Biochemist: The target is the zinc uptake regulation protein ZUR from Caenispirillum salinarum: MSSRLRTAGPFPGPDHDHAACVTRGLDAAEARCAEAGARLTPLRKRVLELLLAEGHRAVGAYDLLDRLADTDDGGKRPAPPAVYRALDFLVDQGLAHRLASVNAFIGCAWPDAAHRPQFLICRDCRAVAELDGGGLARNLDAAAEAAGFTLLDAVVEVGGLCPRCRPDETSDPDAASA

The starting minibinder is: GAAAFIDEPIPVRVRPFGAPEWRPLEFVGLRLRSLSEDRLVFSIRPADGSLEFDVVLRLRRRRR

Structural biologist: Every structure and outcome here comes from a prediction model, with no binding measured.

Biochemist: What do R15E and L51V do to the binder?

Structural biologist: They are predicted to weaken binding greatly, and the model can no longer place the binder reliably. In the parent sequence, R15 sits on strand 2 and forms a salt bridge with target E130, so glutamate probably brings repulsion. Loop residue L51 only grazes the target, though its edit could contribute.

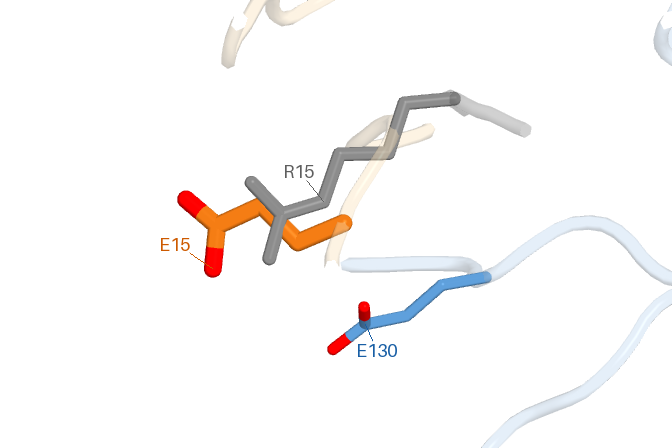
R15E overlaid on the parent pose near target E130, with the old side chain gray, the new one orange and target residues blue. Throughout, dashed lines are the polar contacts of just the one model drawn; the text goes by what most predictions agree on, which may be fewer bonds.

Biochemist: What about R13N and V14P, on the same strand?

Structural biologist: This design is far less likely to bind, by the model, and has no dependable pose. R13 had a salt bridge and backbone pairing with target D132, while V14 lay against target P10 and L131. Asparagine lacks the charge, and proline may distort the strand.

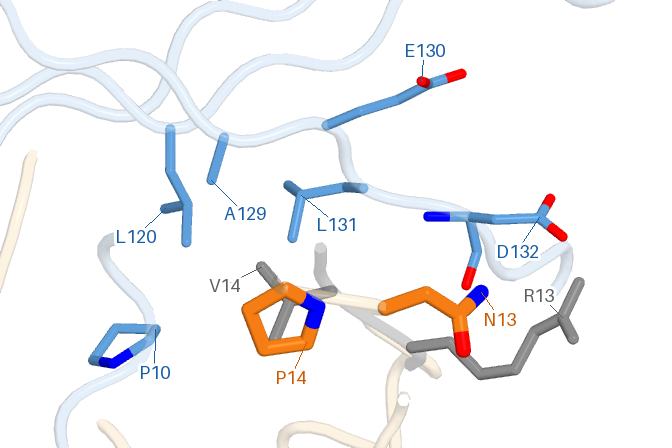
R13N and V14P overlaid on the parent pose near target P10, L131 and D132.

Biochemist: And E52P with R58F?

Structural biologist: The pair is predicted to be helpful and becomes the parent sequence. Loop position 52 makes no lasting contact either way. On strand 6, R58 lay against target A100 and paired with the V155 backbone. Phenylalanine keeps both and also packs against target S101, V155 and E157. That broader coverage may explain the gain, though proline could also stiffen the loop.

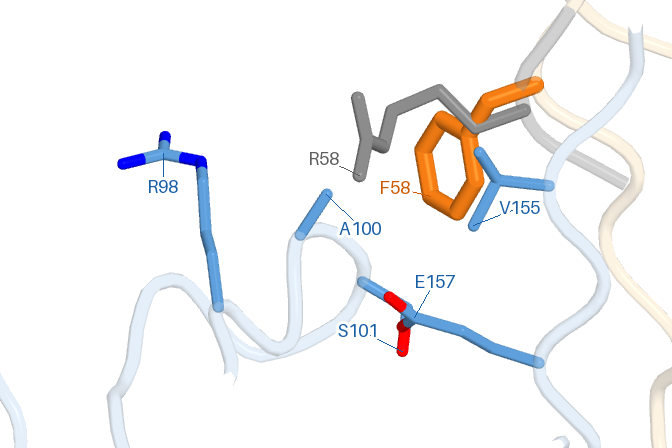
R58F beside target A100, S101, V155 and E157.

Biochemist: How do F5K, P16D, L51M and F53Y fare?

Structural biologist: They are predicted to be harmless, with no real gain, so the parent sequence stays. Lysine gives up F5's packing on target A143 and A146, and aspartate keeps target P12 but loses P10 and F11. Y53 trades target G159 for P10, while M51 remains peripheral. New contacts from binder I10 and R23 may offset the losses.

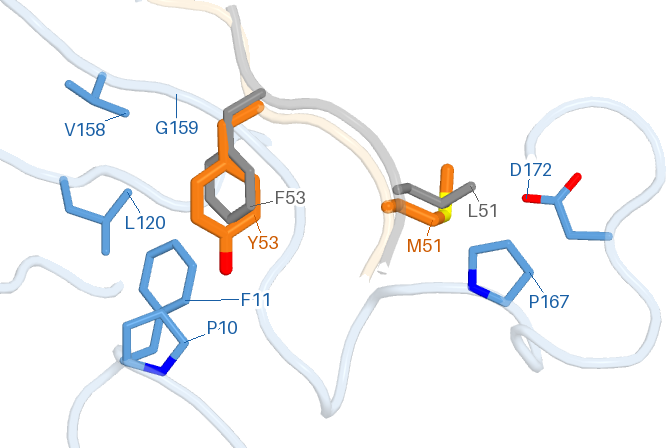
F53Y and L51M near target P10, L120, V158 and D172.

Biochemist: What happens with I6L and D54L?

Structural biologist: Binding is predicted to weaken. On strand 1, leucine loses I6's contact with target N139. On strand 6, L54 still pairs with the backbone of target G159 but cannot replace aspartate's salt bridge to target R123. Either loss could matter.

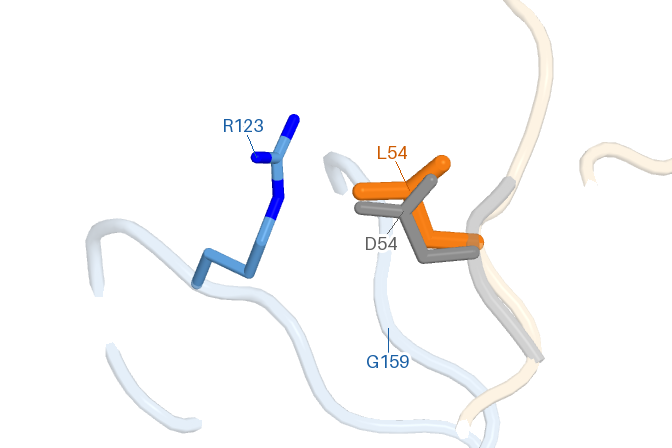
D54L beside target R123 and G159.

Biochemist: Take R15A, G49N, D54G and F58I together.

Structural biologist: That combination is predicted to be harmful, and the pose shifts. The salt bridges to target E130 and R123 disappear, although A15 retains its backbone pairing. G54 and I58 only brush the target strand their predecessors paired with, perhaps because flexible glycine loosens strand 6. Loop position 49 stays clear of the target.

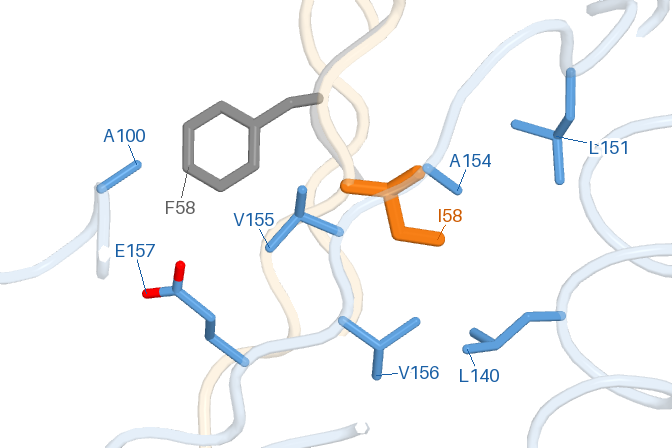
F58I near target A100, V155, V156 and E157.

Biochemist: What of A4V, L51Q, D54E and V56I?

Structural biologist: By the model, this design is more likely to bind, and it becomes the parent sequence. Valine on strand 1 reaches target helix residues A143 and A146, where alanine made no stable contact. E54 preserves the bridge to target R123, I56 keeps the backbone pairing with target E157, and Q51 stays marginal. The added hydrophobic packing plausibly helps, even as binder R60 loses its bridge to target D153.

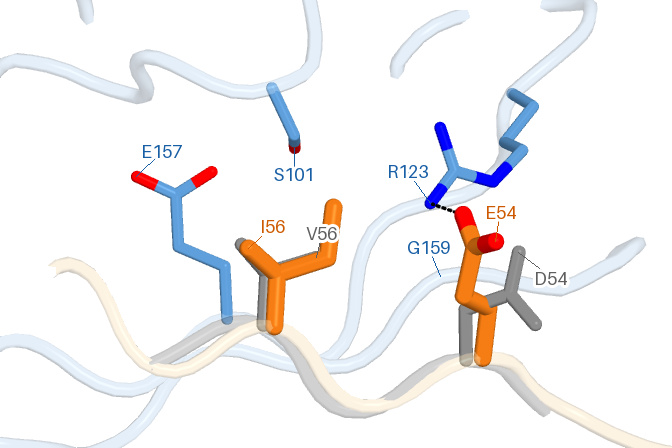
D54E and V56I beside target R123, E157 and G159.

Biochemist: How about P16L and S50T?

Structural biologist: These are predicted to strengthen binding, and both carry forward. P16 lay against target F11 and P12, whereas leucine spans P12 and H56, so its longer reach may suit these two loops. T50 only skims the target, as serine did. Binder Q51 also gains contact with target R166, and binder R60 pairs with the D153 backbone, so the credit is uncertain.

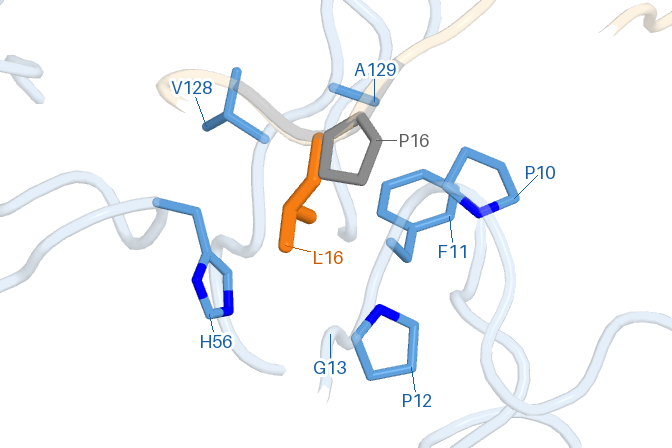
P16L near target F11, P12 and H56.

Biochemist: What do R23Y and P24Y do on strand 3?

Structural biologist: The predicted effect is neutral, leaving the parent sequence in place. Position 23 exchanges packing on target P10 for R6, and position 24 goes from no lasting contact to grazing target S3. Aromatic rings seem to add little along this N-terminal stretch of the target.

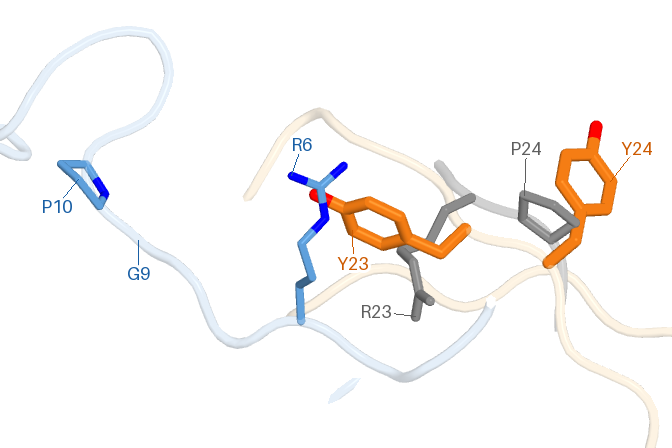
R23Y and P24Y near target R6, G9 and P10.

Biochemist: And V4A, L16M, T50A and F58L?

Structural biologist: The model makes this design less likely to bind. Alanine at 4 keeps target A143 but loses A146 and A147, and leucine at 58 no longer covers target A100 and S101. M16 matches leucine's contacts, while A50 loses only a glancing one. Reduced packing at 4 and 58 is the likeliest explanation.

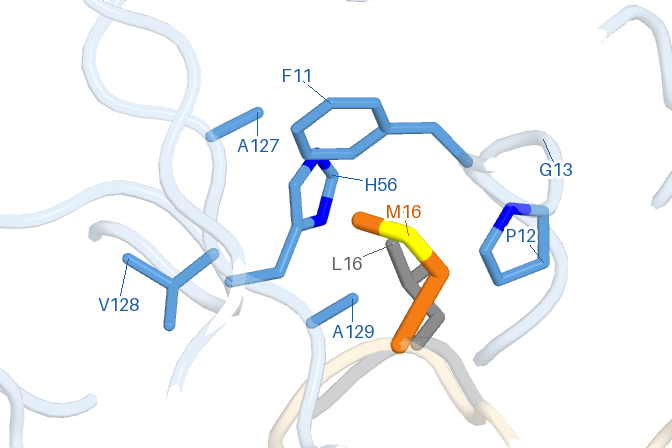
L16M beside target P12 and H56.

Biochemist: What comes of R13V with P24I?

Structural biologist: A large weakening of binding is predicted. V13 still pairs with the backbone of target D132 and packs against it, but the salt bridge is gone. I24 merely brushes target R6 and T7, where proline had no stable contact. Since tyrosine was tolerated at 24, the missing charge is the stronger suspect.

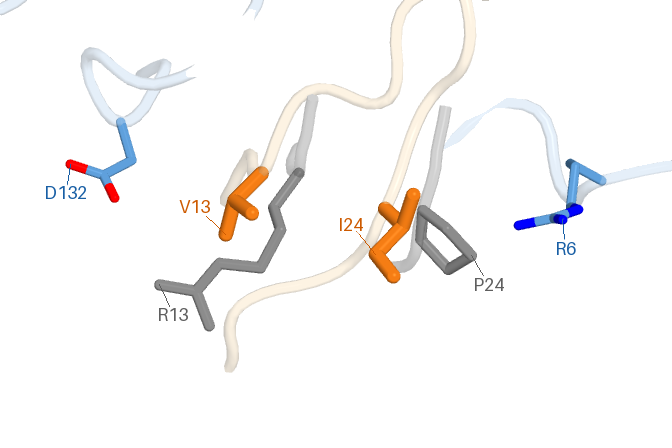
R13V and P24I near target D132 and R6.

Biochemist: Where do V12D and L57V lead?

Structural biologist: They are predicted to be helpful, giving a new parent sequence. V12, on strand 2, only grazed the target, but aspartate hydrogen-bonds to the backbone of target G135 and L136. These lie at the start of a helix, where free amide groups often welcome a carboxylate, which may explain the gain. On strand 6, V57 keeps leucine's packing on target L140 and L151 but loses V156.

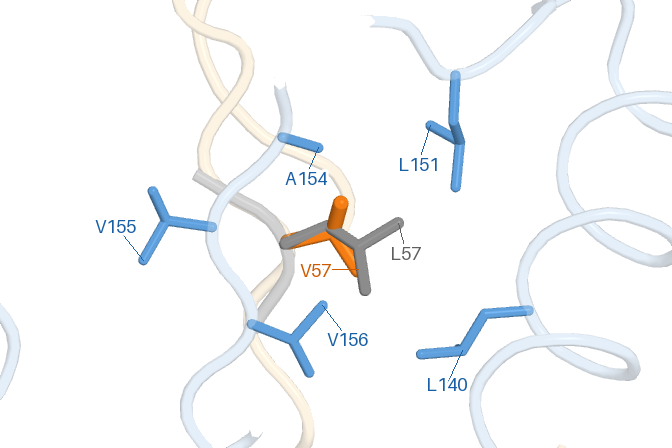
L57V near target L140, L151 and V156.

Biochemist: What about R13E and L16P?

Structural biologist: This design is much less likely to bind, by the model. E13 keeps its backbone pairing but puts a negative charge beside target D132. Proline trades target H56 for P10 and F11. Earlier parent sequences managed with proline there, so repulsion probably accounts for more of the drop.

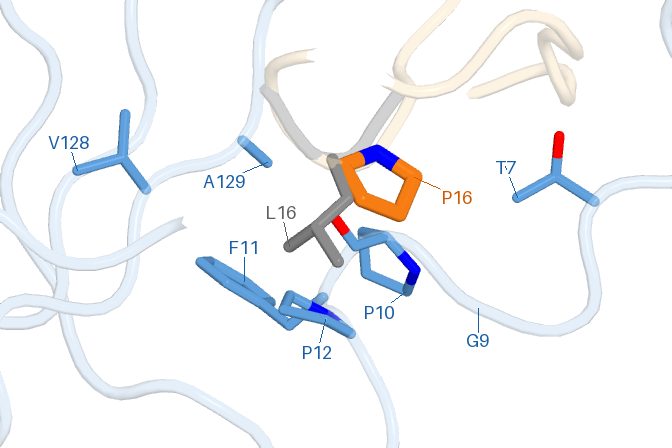
L16P beside target P10, F11 and P12.

Biochemist: And R13E with R63P?

Structural biologist: That is predicted to be very harmful too. Position 63, in the binder's tail, makes no lasting contact as either residue, while E13 again replaces the bridge to target D132 with like charges. With L16 intact, this points more firmly to position 13.

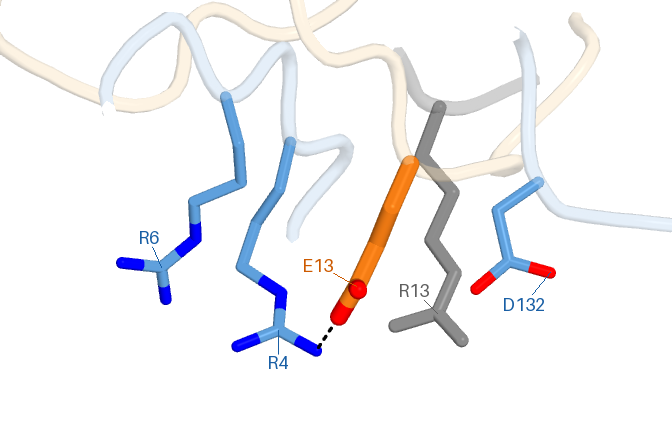
R13E near target R4, R6 and D132.

Biochemist: How do P11Y, F17T, E54D and I56Y turn out?

Structural biologist: Together they are predicted to weaken binding sharply. Loop residue F17 nestled among target H97, I106, C108, F119, V128 and E130. Threonine hydrogen-bonds to the V128 backbone but packs only on I106, probably leaving a largely hydrophobic pocket underfilled. D54 loses the bridge to target R123, which Y56 now contacts, although aspartate made that bridge in earlier designs. Position 11 only grazes target G135 either way.

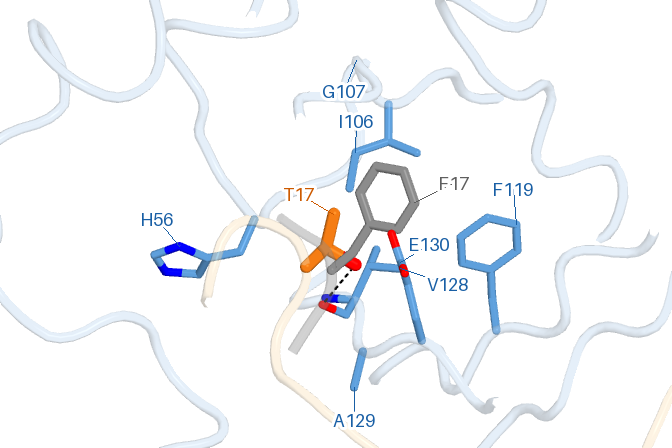
F17T near target I106, F119, V128 and E130.

Biochemist: Which design is best overall?

Structural biologist: The one that gained V12D and L57V, which also carries A4V, P16L, S50T, L51Q, E52P, D54E, V56I and R58F. It is predicted to be far more likely to bind than the start, with a confidently modelled interface.

Its sequence is: GAAVFIDEPIPDRVRLFGAPEWRPLEFVGLRLRSLSEDRLVFSIRPADGTQPFEVIVFLRRRRR

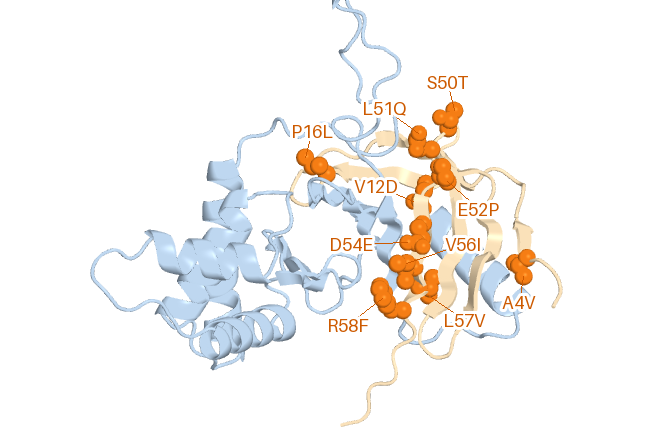
The final complex, with the target pale blue, the binder pale orange and side chains that differ from the start as orange spheres.

Biochemist: So what does this target want from a binder?

Structural biologist: The predictions favor backbone pairing from binder strands 2 and 6, supported by complementary charges: arginines at 13 and 15 for target D132 and E130, and an acid at 54 for target R123. Aspartate at 12 suits the helix start at target G135 and L136.

They also favor phenylalanine at 17 in the pocket around target I106 and F119, phenylalanine at 58 over target A100 and S101, valine at 4 against target A143 and A146, and leucine at 16 between target P12 and H56. Hydrophobic binder residues 30, 35, 40, 42, 55 and 57 cover target L140, F149 and their neighbors, though only 57 was varied.

Since the edits came in groups, individual roles remain inferences. The predictions argue against removing or reversing those three charges, shrinking the side chains at 4, 17 or 58, and placing proline at 14 or glycine at 54 within the pairing strands.